The surface this binder covers is a patch of strands, with adjoining helix and loop residues, on profilin, an actin-binding protein, here from Basidiomycota. The 85-residue minibinder meets it with its third and fourth helices.

Target sequence: MSWQEYVDTNLVGSGKVTRAAILGQQGGVWATSSGFSITPTEQTAILNIFKNPENAQASGVRIAGTKYFALQVTDKFLYGKQGANGCVIRKTTQAVIVAVYDSPIQAPECNTVVEKLADYFISVGY

Starting binder, the first lead: SNMTPEQRRALLELLRKIRERARGDPEAQRLIRAIERGEGDFDRNMHALMRRLVALGVDAMAEVEAVYLPIDERAYRAEQAAAAQ

Modelled complex:
């Protein structure tokens, strides 16, 4: 299964993720859903979340132009909110899964889908 | 380069309302004063204020977002324009 198929089928196709991307931790967009354009500046900031979680907690994260308040940040994930919409950013062994969801999708629904894919990536060394 | 005059006016009005709703909380008052005076990092102070309001049970997130997010977007666009030069 290609990286694009993971984005389109496992993430967006679940109905619990509105737009998604997979970033390589050493740089590069491995895949992104249609119209979801994370800029190079945004990519750098996203990849640095887990190197300095307190900074992301304090300043939030911008994804494809939208600023999210970081509600919770750990060494493995960030949960963010912007109004009724939100994001989940999940680190794996080699990648970072970036998912945004729009109302009426709820944060736990999106997180469950993202965590399942992240666990699979980790199990196969990504 | 930060805010339009309209955005600054909206920010000050927001902070006036929040000051009243959080008048029993010294940390919220400190953050409000810092934002009013332009002291420290605007984004960090706004985020700290939002988190404090949630902790206090003050239902103001929509009002804060309506004021903060346009200001943040303007600053971000200015940074991108400067980086392109």
């Amino acid at each position: 299964m290609s990286w694009q198929e993971y984005v389109d089928t496992n993430l967006v196709g679940s109905g619990k993720v509105t737009r998604a991307a997979i970033l390589g931790q050493q740089g590069g967009v491995w895949a992104t859903s249609s119209g979801f354009s994370i800029t190079p500046t945004e990519q750098t900031a996203i990849l640095n979340i887990f190197k300095n979680p307190e900074n992301a907690q304090a300043s939030g994260v911008r994804i494809a132009g939208t600023k999210y308040f970081a509600l919770q940040v750990t060494d493995k994930f960030l949960y963010g909110k912007q109004g009724a919409n939100g994001c989940v950013i999940r680190k794996t062994t080699q990648a970072v899964i970036v998912a945004v969801y729009d109302s009426p999708i709820q944060a736990p629904e999106c997180n469950t889908v993202v965590e399942k894919l992240a666990d699979y990536f980790i199990s196969v060394g990504y | 380069s930060n805010m339009t005059p309209e955005q600054r006016r909206a920010l000050l009005e927001l902070l006036r309302k929040i000051r009243e709703r959080a008048r029993g909380d010294p940390e919220a008052q400190r953050l409000i004063r810092a934002i009013e005076r332009g002291e420290g990092d605007f984004d960090r102070n706004m985020h700290a204020l939002m988190r404090r309001l949630v902790a206090l049970g003050v239902d103001a997130m929509a009002e804060v977002e309506a004021v903060y997010l346009p200001i943040d977007e303007r600053a971000y666009r200015a940074e991108q324009a400067a980086a392109a030069q």

Every structure and binding effect described here is computed, not measured.

## Mutant 1

Problem: Binder Asp43, in helix 3, forms a salt bridge with target Lys67. In helix 4, Met61 grazes target Phe69 and Glu65 hydrogen-bonds to the target's Gly83 backbone. Would D43E + M61G + E65D make the binder better?

Solution: Probably not; it looks far worse, with no reliable placement on the target. Altered acid lengths may misalign polar contacts, and glycine may loosen the helix.

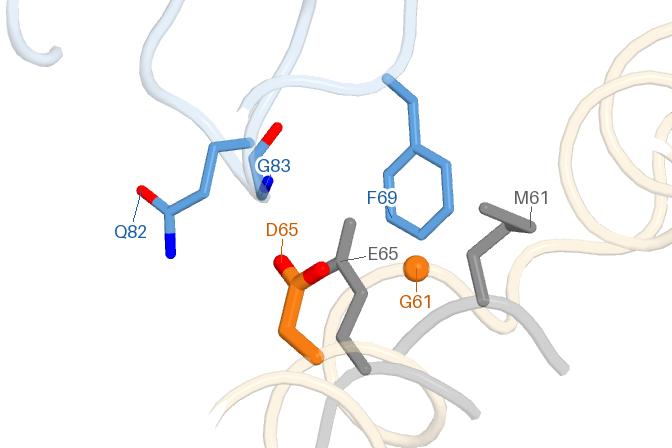
E65D and M61G near target Phe69, Gln82 and Gly83, with old side chains gray, new ones orange and target residues blue. The close-ups each come from a single predicted structure, whose polar contacts are dashed; only those that persist from model to model count as bonds in the text.

## Mutant 2

Problem: Binder Arg51, in helix 3, rests against target Gln57. Is the R51E mutant a stronger binder?

Solution: No, it is predicted to be much weaker, and no convincing complex forms. This spot may tolerate negative charge poorly.

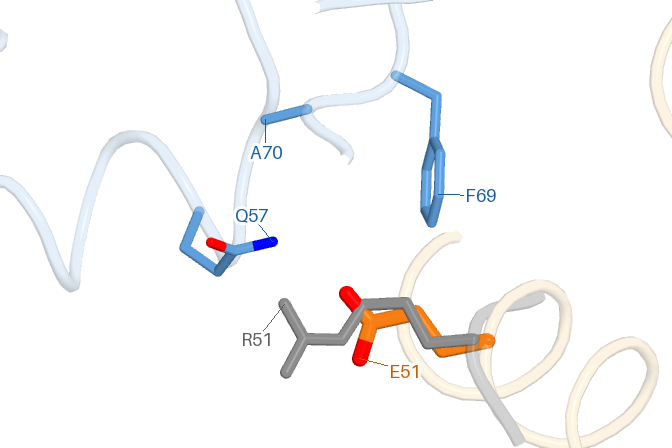
R51E beside target Gln57, Phe69 and Ala70.

## Mutant 3

Problem: Binder Asp72, in helix 4, forms salt bridges with target Arg62 and Lys67. Is D72W harmful or helpful to the complex?

Solution: Very harmful in the prediction, which leaves the binder's position uncertain. Bulky, neutral tryptophan presumably cannot replace an acid beside these positive charges.

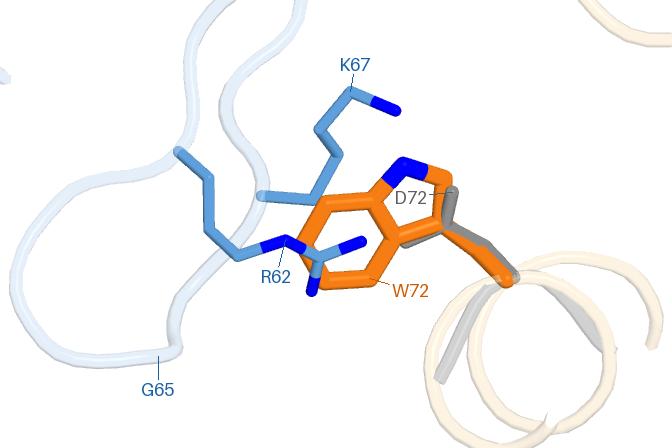
D72W laid onto the earlier design's pose, near target Arg62, Gly65 and Lys67.

## Mutant 4

Problem: Binder Arg44, in helix 3, hydrogen-bonds to target Asn55 and touches target Ala58. True or false: R44D would cost some binding.

Solution: True, much of the predicted binding is lost, and no dependable pose emerges. Aspartate is short and cannot donate hydrogen bonds as arginine does, which may explain it.

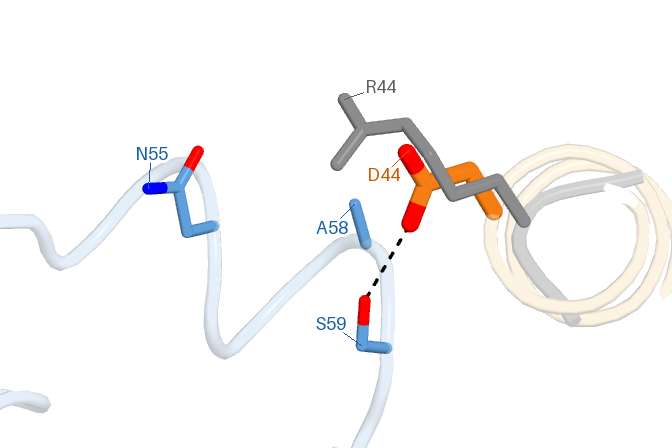
R44D beside target Asn55, Ala58 and Ser59.

## Mutant 5

Problem: Binder Gln7, in helix 1, has no lasting target contact, while Arg51 and Glu65 meet target Gln57 and Gly83, respectively. Which direction does binding move with Q7E + R51N + E65D?

Solution: Predicted binding moves sharply downward, without a trustworthy pose. The shortened interface side chains may miss their partners, but no substitution can be singled out.

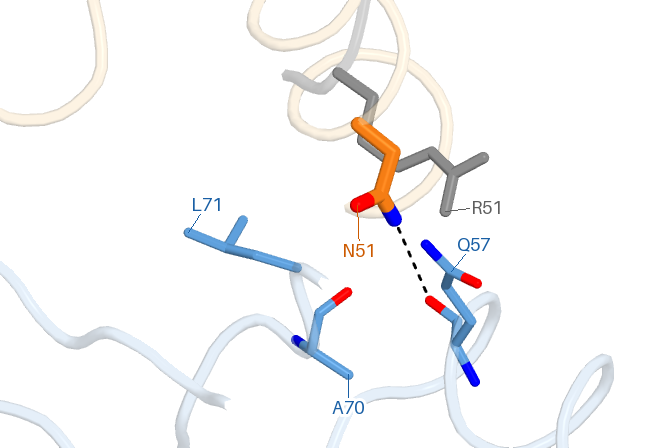
R51N near target Gln57, Ala70 and Leu71.

## Mutant 6

Problem: Binder Asp72 pairs with Arg62 and Lys67 on the target's strands. How would D72E change engagement with the target?

Solution: It strengthens predicted engagement, and this mutant becomes the current lead. Glu72 keeps the salt bridges and also lies against target Lys67. Its extra reach may outweigh the loss of hydrogen bonds from binder Tyr68 and Tyr76 to target Lys67 and Glu42.

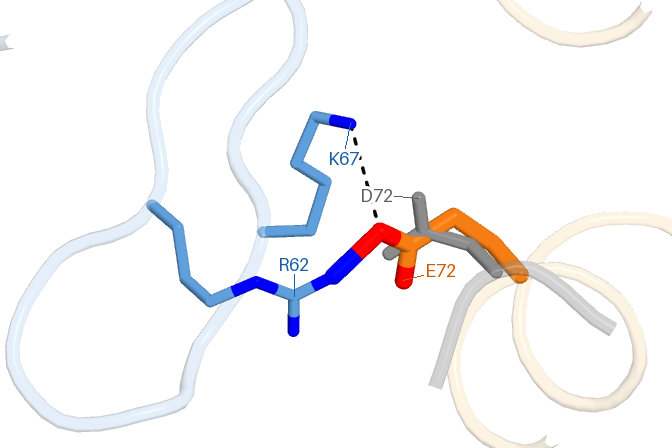
D72E with target Arg62 and Lys67.

## Mutant 7

Problem: In helix 3, binder His47 touches target Ala58, Ser59 and Phe69, and binder Arg51 touches target Gln57 and Phe69. They hydrogen-bond to the target backbone at Ser59 and Gln57, respectively. Would H47N + R51V improve the binder?

Solution: Probably not; it looks far worse. Binder Asn47 bonds to the target backbone at Gln57 and Ala70, Val51 meets target Leu71, and binder Glu65 and Tyr68 reach target Phe69. These contacts do not explain the drop.

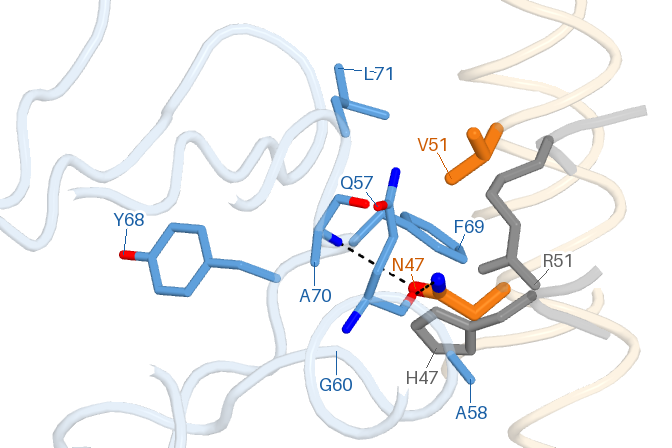
H47N + R51V near target Gln57, Ala58, Phe69, Ala70 and Leu71.

## Mutant 8

Problem: Binder His47 and Glu65 bond to the target backbone at Ser59 and Gly83, and binder Glu72 pairs with target Arg62 and Lys67. Is H47N + E65T + E72D a stronger binder?

Solution: Yes, it is predicted to be stronger and becomes the current lead, with Asp72 restored. Asn47 contacts target Ala58 and Phe69, while Thr65 keeps the backbone bond and nestles against target Gln82 and Gly83. Binder Arg44 gains a bond to target Ser59. Binder Arg51 leaves target Phe69 and, with binder Met61, reaches target Leu71. A closer overall fit may be responsible.

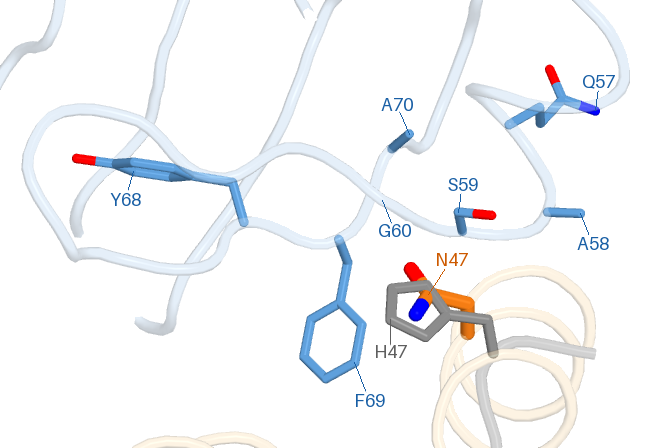
H47N near target Ala58, Ser59 and Phe69.

## Mutant 9

Problem: Binder Asn47 touches target Ala58 and Phe69, and binder Thr65 touches target Gln82 and Gly83. Is N47H + T65D harmful or helpful?

Solution: Very harmful, as modelled. His47 contacts target Ser59 and Phe69, while Asp65 keeps only the backbone bond. Binder Arg51 and Met61 both leave target Leu71. The lost packing probably outweighs gains elsewhere, including binder Asp43's salt bridge to target Lys67.

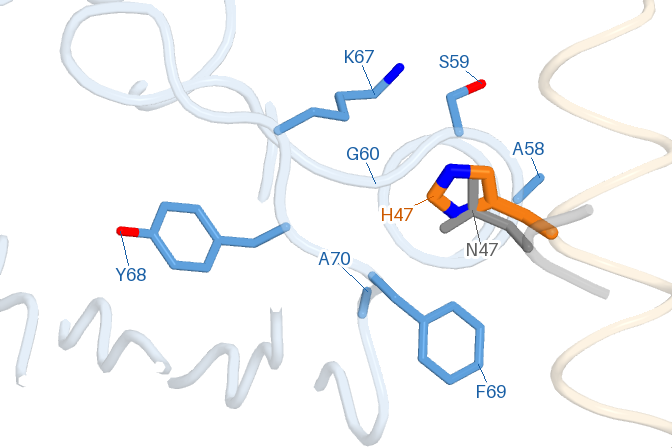
N47H near target Ala58, Ser59 and Phe69.

## Mutant 10

Problem: Binder Val54 (helix 3), Leu69 and Tyr76 (helix 4) lie against target Leu71, Gln82 and Arg62, respectively. True or false: V54Q + L69V + Y76E would cost some binding.

Solution: True, and the predicted loss is large. Each position keeps its partner, and Glu76 even adds a salt bridge to target Arg62, so the contacts offer no clear explanation.

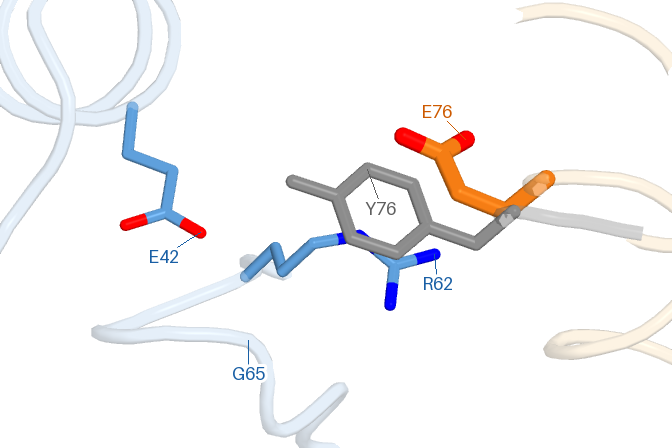
Y76E near target Glu42, Arg62 and Gly65.

## Mutant 11

Problem: Binder Asp43 now only brushes target Ala58 and Lys67, whereas binder Met61 covers target Phe69, Leu71, Lys81 and Gly83. Which direction does binding move with D43E + M61G?

Solution: Steeply downward, by prediction. Glu43 touches target Ser59 and pairs with target Lys67, but Gly61 merely skims target Gly83, and binder Arg44 loses its bond to target Ser59. Losing methionine's packing is a likely contributor.

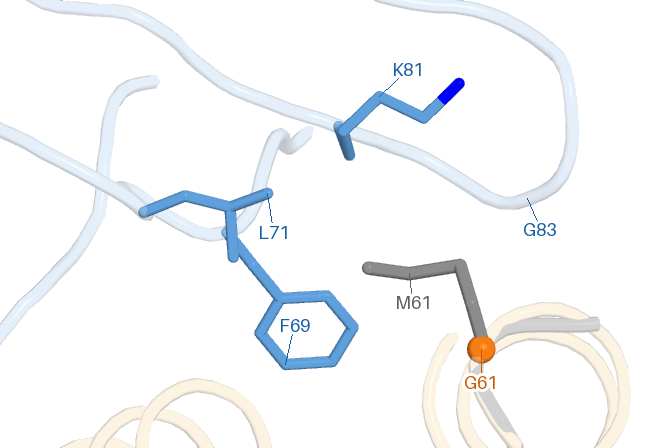
M61G beside target Phe69, Leu71, Lys81 and Gly83.

## Mutant 12

Problem: Binder Met61 lies over the greasy patch at target Phe69 and Leu71. How would M61D change engagement?

Solution: It greatly weakens predicted engagement. Asp61 retains contact only with target Gly83, suggesting that a short, charged side chain cannot cover this nonpolar surface.

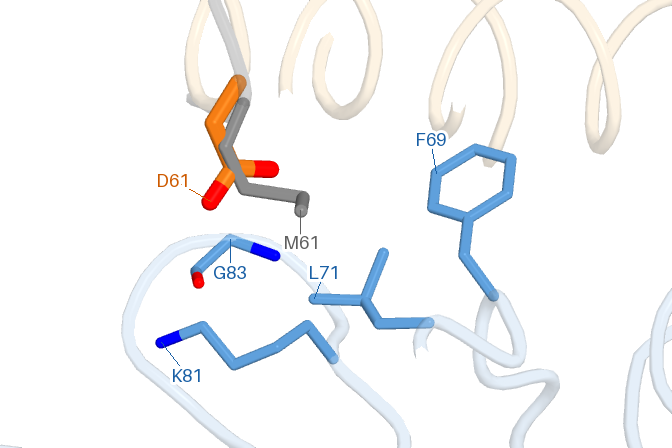
M61D beside target Phe69, Leu71, Lys81 and Gly83.

## Mutant 13

Problem: Binder Tyr68, in helix 4, hydrogen-bonds to target Lys67 and leans on target Phe69. Would Y68H make the binder better?

Solution: Probably not; it looks far worse, with no credible docked arrangement. The smaller histidine may be unable to span both partners.

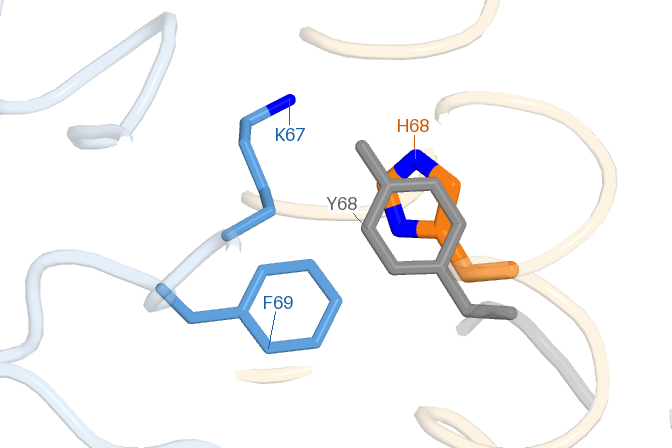
Y68H with target Lys67 and Phe69.

## Mutant 14

Problem: Binder Leu31, in helix 2, has no consistent target contact. Binder Arg51 touches target Gln57 and Leu71 and bonds to the former's backbone. Is L31I + R51V a stronger binder?

Solution: Yes, it is predicted to be stronger and becomes the current lead. Ile31 stays off the interface, and Val51 touches only target Leu71, plausibly a good nonpolar match, though either substitution could be responsible. Asn47 and Val51 fare badly together in mutant 7, so their value seems to depend on the rest of the binder.

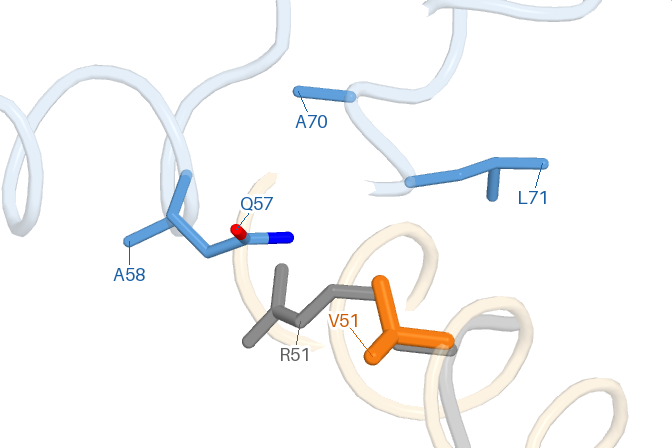
R51V near target Gln57, Ala58, Ala70 and Leu71.

## Mutant 15

Problem: Binder Met61 covers target Phe69, Leu71, Lys81 and Gly83, while its neighbor Ala62 has no stable contact. Is M61G + A62D harmful or helpful?

Solution: It is predicted to be very harmful. Gly61 loses those contacts, and Asp62 only grazes target Gly83 and Ala84. Uncovering the nonpolar patch again seems costly.

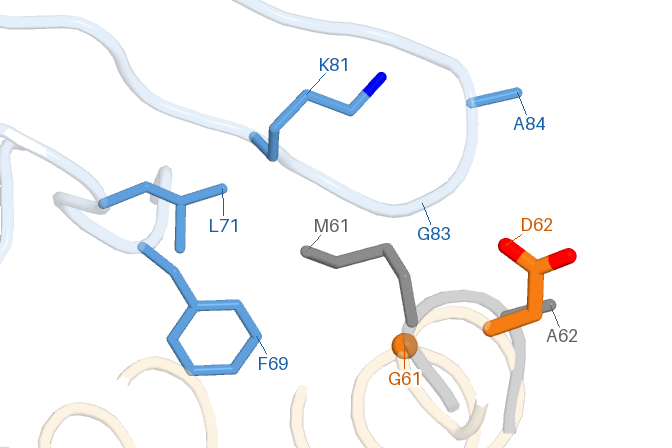
M61G + A62D near target Phe69, Leu71, Gly83 and Ala84.

## Mutant 16

Problem: Binder Arg44 hydrogen-bonds to target Asn55 and Ser59, and binder Asn47 to the target backbone at Gln57 and Ala70. Binder Tyr76 rests on target Arg62. True or false: R44V + N47R + Y76Q would cost some binding.

Solution: True, predicted binding falls heavily and the pose becomes unreliable. Valine's side chain cannot hydrogen-bond, and Arg47 may crowd the target, but their effects cannot be separated from that of Y76Q.

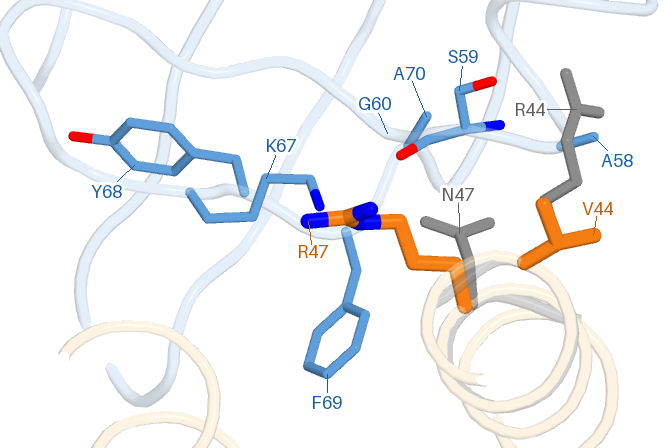
N47R and R44V laid onto the earlier design's pose, near target Ala58, Ser59 and Phe69.

## What the predictions favor

The best design is mutant 14, which carries L31I + H47N + R51V + E65T. It is predicted to be far better than the start, with a confidently modelled interface.

Final sequence: SNMTPEQRRALLELLRKIRERARGDPEAQRIIRAIERGEGDFDRNMNALMVRLVALGVDAMAEVTAVYLPIDERAYRAEQAAAAQ

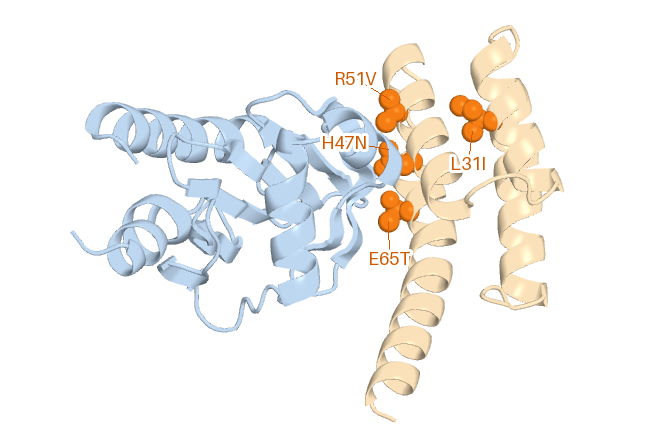
The final complex, with the target pale blue, the binder pale orange and side chains that differ from the start as orange spheres.

The predictions favor nonpolar cover for target Phe69 and Leu71, supplied by binder Met50, Val51, Val54, Met61, Val64 and Tyr68. Single substitutions most clearly support a long hydrophobic side chain at 61 and tyrosine at 68.

Around that center, they favor an acid at binder position 72, facing target Arg62 and Lys67, and arginine at 44, donating hydrogen bonds to the target's helix. Compact binder residues Asn47 and Thr65 bond to the target backbone, and binder Leu69 and Tyr76 cover target Gln82 and Arg62, although these positions are tested only in combinations.

The predictions disfavor acids at binder positions 44, 51 and 61, tryptophan at 72 and histidine at 68. Glycine at 61 and aspartate at 65 also look worth avoiding, since every combination containing either fares far worse.